# Designing a nanobody against a Eubacteriales transposase

The site on this Eubacteriales transposase posed a problem of mixed chemistry. Its helices present aliphatic and aromatic side chains among charged and polar ones, so a binder has to cover greasy surface without stranding polar groups away from water.

Target sequence: MSKKRRTWSAQEKSEIVLEILREDQTLAEISKKYEIAQPVLSRWKADFINNMAAAFDKKGENVEKIRKQHEEEKEVL

Starting nanobody: QVQLVESGGGLVQAGGSLRLSCAASGRTSSILAMGWFRQAPGKEREFVAAIIPLIGITYYADSVKGRFTISRDNAKNTVYLQMNSLKPEDTAVYYCAAAALNTDYDDLAFDLYWGQGTQVTVSS

Structure prediction before any mutation:
């Protein structure tokens, strides 16, 4: 049973997401390391990517290329 | 607050090279991504390249892959765009951008900052 943790700060979430994005470790390994369920980590990764892309789009930027490149990397599984 | 200052633009002949710099100052510890966009006269601003400086992952638009390289110097809070094999269609104002984590809330939210731009002109 994973340790019961209170809410995570944006800074803590971002640091963990950066580890996920490096792909040096599997999601399962990171889940074990931080005692955070894999569905939660997957949600944080999605929030990071989508919210960053949305911020760029608010300024009239075409962020679809950034999101597409990340999705292509994801599909190489 | 984050301030971005671009430099390194100029006039270059086709086939030549330029290196752009973007120095960040202010609340730089919150910056999670930096990148370059460009805008040619009469066109919409378009994505060129981006980097996540803490982990070194890079992204490129198809039109510049193999010719442009984005890199970072984290000690200087600076990213670079090395532009090789330049073509007249690369002529544009190049803007540096940064996405900074908004820590006022627990959600992963970002504030976006832009530089004033630097002109790159590639003559035939």
């Amino acid at each position: 049973m994973s340790k019961k943790r209170r809410t995570w700060s944006a800074q803590e979430k971002s640091e963990i997401v950066l580890e996920i994005l490096r792909e040096d470790q599997t999601l399962a390994e990171i889940s074990k390391k931080y005692e955070i369920a894999q569905p939660v980590l997957s949600r944080w990764k999605a929030d990071f990517i989508n919210n960053m892309a949305a911020a760029f789009d608010k300024k009239g930027e075409n962020v679809e290329k950034i999101r597409k490149q990340h999705e292509e990397e994801k599909e190489v599984l | 607050q984050v301030q971005l200052v671009e430099s390194g633009g100029g006039l270059v002949q086709a086939g030549g090279s330029l290196r752009l710099s973007c120095a960040a100052s202010g609340r730089t510890s919150s910056i999670l991504a930096m990148g370059w966009f460009r805008q040619a006269p009469g066109k919409e601003r378009e994505f060129v390249a981006a980097i996540i400086p803490l982990i070194g992952i890079t992204y490129y638009a198809d039109s510049v892959k193999g010719r442009f390289t984005i890199s970072r110097d984290n000690a200087k809070n600076t990213v670079y765009l090395q532009m090789n094999s330049l073509k007249p269609e690369d002529t544009a104002v190049y803007y540096c951008a940064a996405a900074a984590l908004n820590t006022d809330y627990d959600d992963l939210a970002f504030d976006l900052y832009w530089g004033q731009g630097t002109q790159v002109t590639v003559s035939s």

All structures and all gains or losses in binding were computed, and none was checked by experiment. Residues are numbered sequentially along each chain, not by an antibody scheme. Every swap was in the binder, and each step was made on, and compared with, the current lead.

1. L32T/Y59H/L108N was far inferior to the starting design by the score. Binder L32 had rested on target F48, and binder L108, in CDR3, had nestled among target K13, S14, W44 and F48. Binder Y59 had no consistent partner. The variant could not be placed reliably; losing two leucines beside aromatic rings was a plausible cause, though no swap was isolated.

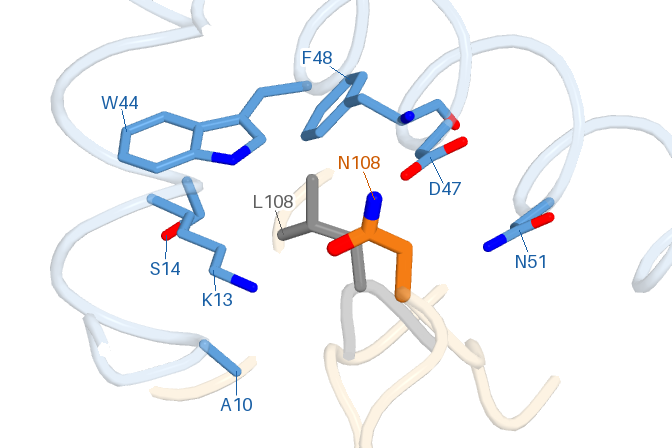
L108N with the variant laid onto the earlier pose, old side chain gray, new orange, and target residues including K13, W44 and F48 blue. Here and below, any dashes link polar atoms that lie close in one sampled model; the text goes by what most predictions agree on, which may be fewer bonds.

2. A99I also scored as inferior. This CDR3 alanine had sat against target M52 and F56, and the isoleucine version gave no trustworthy complex. Since both side chains are hydrophobic, the likely trouble was too little room for a branched one.

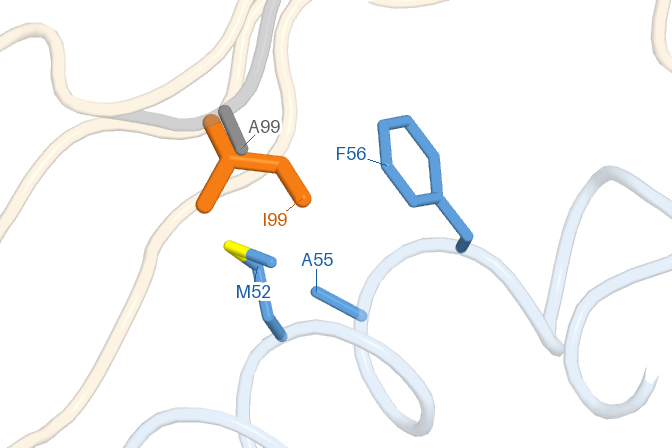
A99I beside target M52, A55 and F56.

3. Y105W left the score essentially unchanged and was not kept. Either ring at this CDR3 position only grazed target A10, so the larger indole apparently found nothing more to cover.

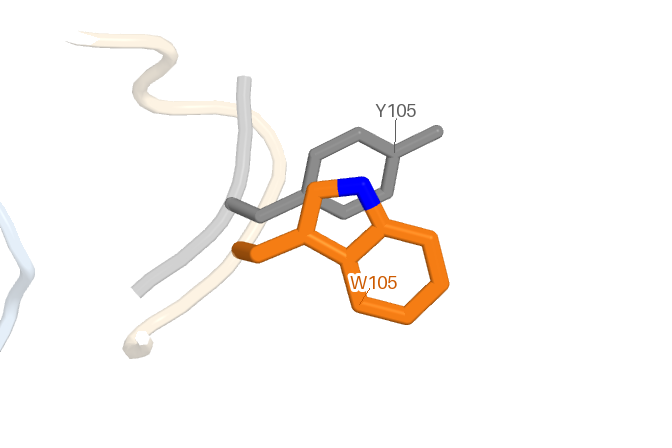
Y105W, with no target residue near enough to be drawn.

4. By the score, L32K/L101F/D107E/F110L was far inferior. Binder F110 had covered target F48, N51 and M52, binder L101 had met target A10 and Q11, and binder D107 was peripheral. No dependable pose emerged. A lysine charge beside target F48, a lost ring at 110 or crowding at 101 could each have contributed.

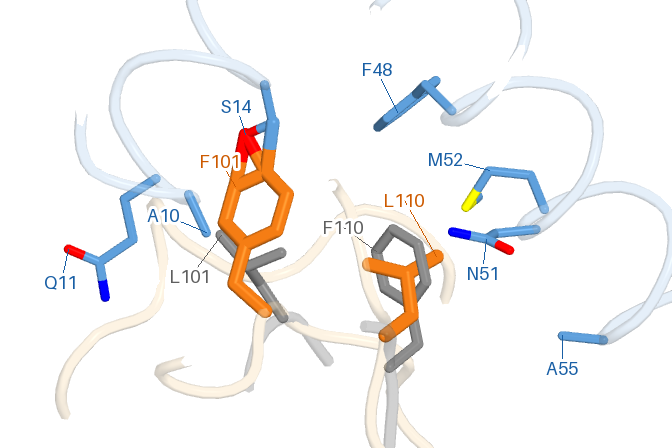
F110L and L101F with target A10, Q11, F48, N51 and M52.

5. A33M/A99L/D106S/D107E came out inferior. Both binder alanines had touched target M52, while binder D106 had made a backbone hydrogen bond with target K13. The new arrangement was uncertain, but enlarging two residues against one methionine suggested crowding, in line with step 2.

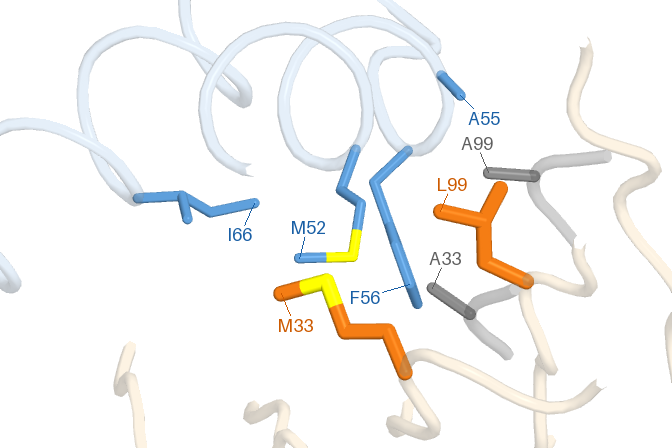
A99L and A33M near target M52, A55 and F56.

6. L32Y/I55N/L101V/L108F proved far inferior, leaving the starting design as the current lead. Binder I55, in CDR2, had lain across target L18, L21 and R22, a largely greasy contact for which asparagine seemed poorly suited. The other swaps also altered contact residues, however, and without a credible pose the loss could not be apportioned.

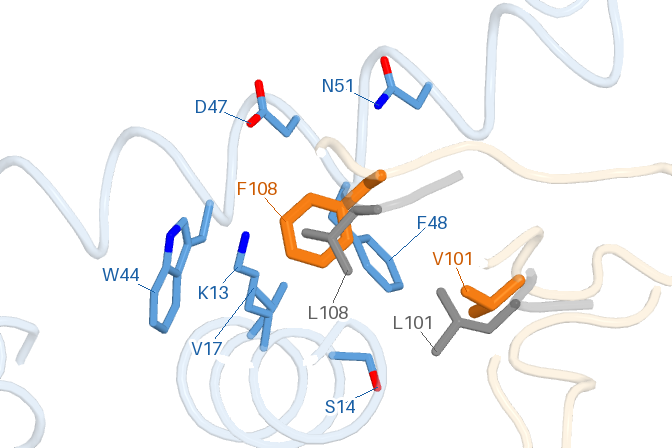
L108F and L101V, with the variant laid onto the earlier pose, near target K13, V17, W44 and F48.

7. L108F alone was superior by the score and became the current lead. Phenylalanine kept the leucine's contacts with target K13, S14, W44 and F48 and the backbone hydrogen bond with N51, while also reaching V17 and D47. The broad ring probably filled this partly aromatic pocket more completely. The loss in step 6 therefore seemed to come from the accompanying swaps or from the combination.

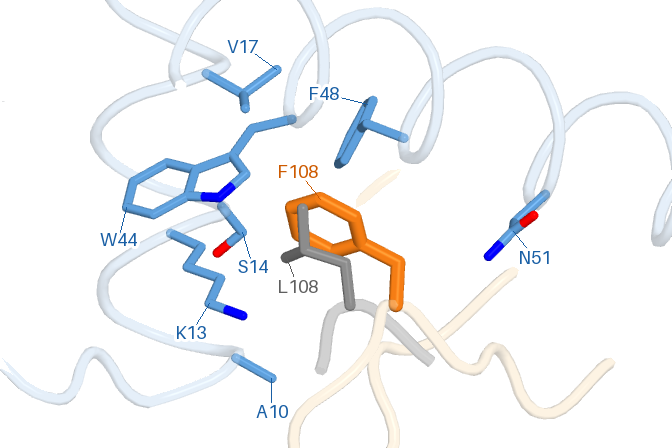
L108F among target K13, S14, V17, W44, F48 and N51.

8. With I55Y, the design was inferior to the new lead. Tyrosine held target L18 and R22 but lost L21, and binder I52 replaced binder L54 against target L18. Binder F108 also gained packing against target N51. The bulky ring may have disturbed the way CDR2 sat on the helix.

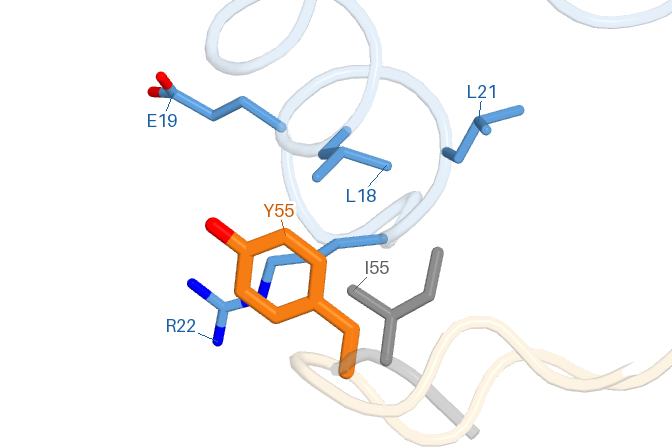
I55Y beside target L18, E19, L21 and R22.

9. L54Q/Y105F/F110Y scored about level with the current lead and was set aside. Binder Q54 still leaned on target L18, and binder F105 remained marginal. Binder Y110 kept target N51 and M52 but exchanged packing on F48 for a hydrogen bond to its backbone. That may have been an even trade, since a hydroxyl must shed water to form such a bond.

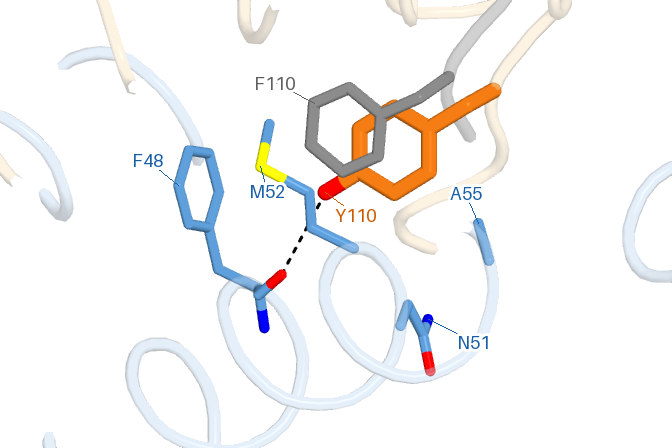
F110Y with target F48, N51, M52 and A55.

10. A97V made no appreciable difference to the score and was not retained. Alanine and valine both touched target F56 from the base of CDR3, so the extra bulk was tolerated but reached no new partner.

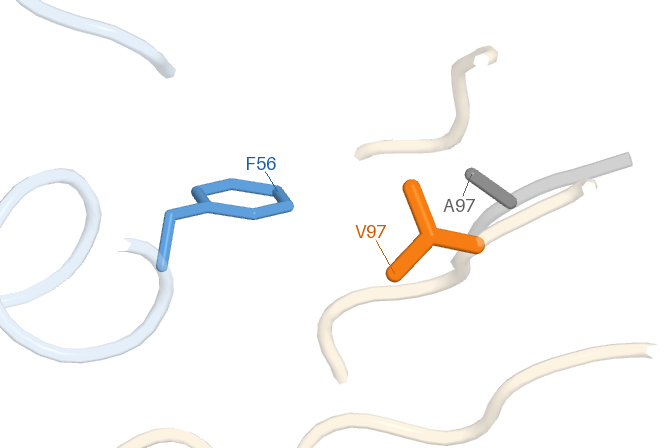
A97V beside target F56.

11. The score for I55V was likewise on a par with the current lead, which kept its isoleucine. Valine held target L18 and R22 and let go of L21, while binder F108 gained packing on target N51. Both changes had also occurred in step 8, so the tyrosine's penalty more likely arose from its bulk than from losing target L21.

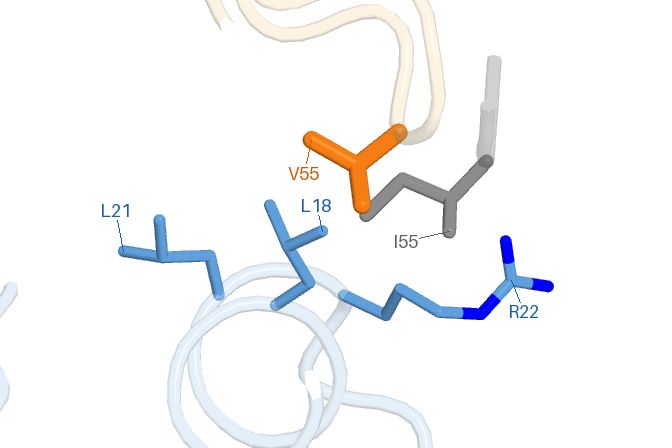
I55V with target L18, L21 and R22.

12. I57R/Y105F/F110Y was inferior by the score. Binder I57, in CDR2, had pressed against target L21, which the arginine scarcely reached. Binder Y110 lost packing on target F48 with no hydrogen bond in return, and binder F105 stayed at the margin. Two hydrophobic contacts thus seemed to have been surrendered without compensation.

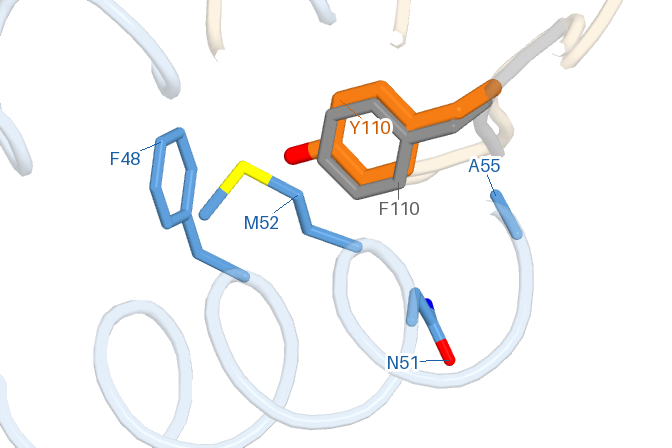
F110Y, with the old binder laid onto the new pose, near target F48, N51, M52 and A55.

13. L54Q/I57R/A109Q/F110Y scored as superior, and all four swaps were carried forward. The binder shifted, and its R57 now lay along target L21, hydrogen bonded to that residue's backbone and formed a salt bridge with target E23. Binder Y110 bonded to the backbone of target F48, binder Q54 kept target L18, and binder Q109 had no lasting contact. The same arginine and tyrosine had been present in step 12, so their value probably depended on a pose that satisfied their polar groups. Which swap brought about that pose remained unresolved.

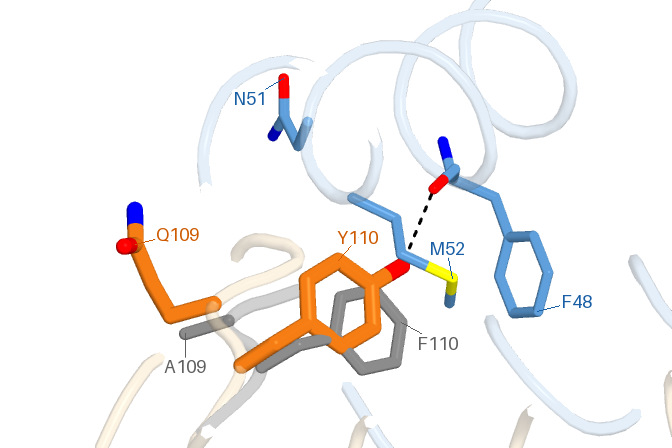
F110Y and A109Q, with the old binder laid onto the new pose, near target F48, N51 and M52.

14. Y105F/D107E/Q109V was superior by the score and became the current lead. Before and after, binder positions 105 and 107 only brushed target A10, and position 109 had no regular partner. The contacts did not explain the gain.

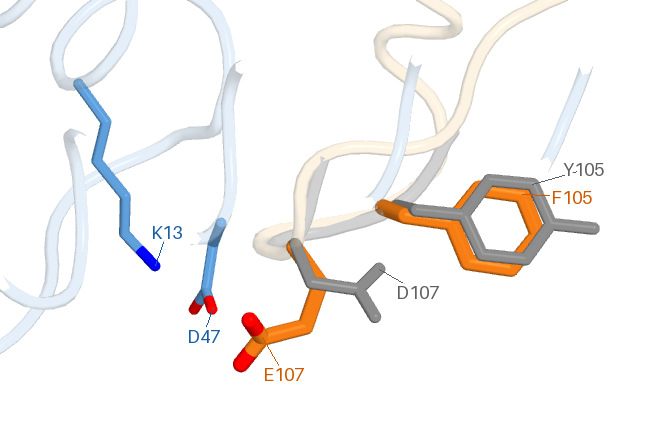
D107E and Y105F with target K13 and D47.

15. L101A/Y110Q/L112I gave a far inferior score. In the current lead, these CDR3 residues covered three target patches: A10 and Q11; F48, N51 and M52; and A55 and F56. No reliable complex was obtained. Shortening one leucine, removing the ring and moving the other leucine's branch point may together have cost too much packing.

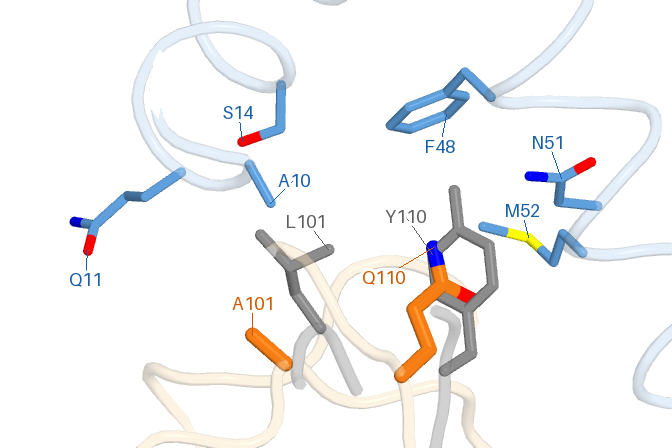
Y110Q and L101A, with the variant laid onto the earlier pose, near target A10, Q11, F48, N51 and M52.

16. A99P/F108N/L112A was also far inferior, and the current lead stood. The variant's placement was uncertain, but asparagine could hardly replace the ring beside target W44 and F48, and alanine offered less surface to target A55 and F56. Proline may also have distorted CDR3 near target M52. These effects could not be separated.

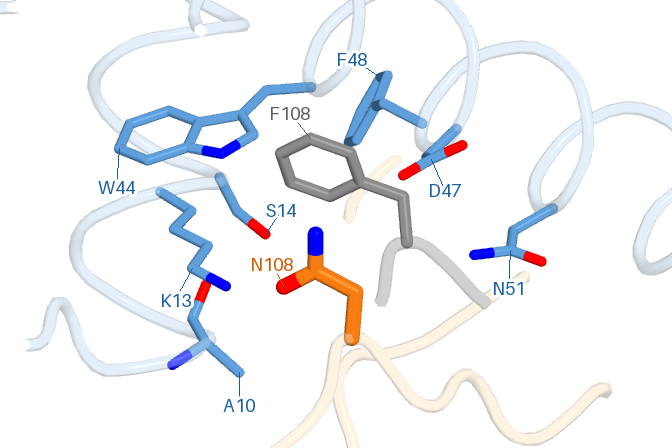
F108N among target K13, S14, W44, D47, F48 and N51.

The best design overall came from step 14 and carried L54Q/I57R/Y105F/D107E/L108F/A109V/F110Y relative to the start. It was far superior to the starting nanobody by the score, and its interface was predicted with moderate confidence.

Final nanobody: QVQLVESGGGLVQAGGSLRLSCAASGRTSSILAMGWFRQAPGKEREFVAAIIPQIGRTYYADSVKGRFTISRDNAKNTVYLQMNSLKPEDTAVYYCAAAALNTDFDEFVYDLYWGQGTQVTVSS

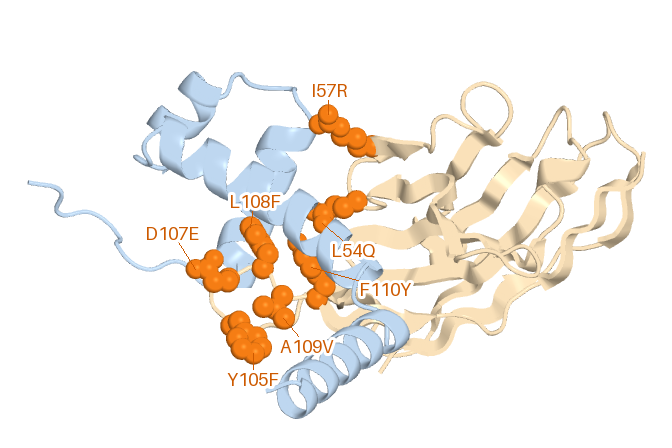
The whole final complex, with the target pale blue, the binder pale orange and side chains that differ from the start as orange spheres.

Against this target, the predictions favored a hydrophobic core, largely from CDR3, with well-placed polar groups around it. The clearest preference was for phenylalanine at binder 108, in the pocket lined by target V17, W44 and F48. The better designs also kept an aromatic ring at binder 110, leucines at 32, 101 and 112, and small residues at 33 and 99 against target M52, although of these only 99 was tested alone. Binder framework residues F37 and W114 helped cover target F56.

In CDR2, the predictions favored isoleucine or valine at 55, and arginine at 57 only in a combination where it reached target E23 and the L21 backbone. They argued against extra bulk at binder 55 or 99, and against combinations that put small or polar side chains in place of the core leucines and rings.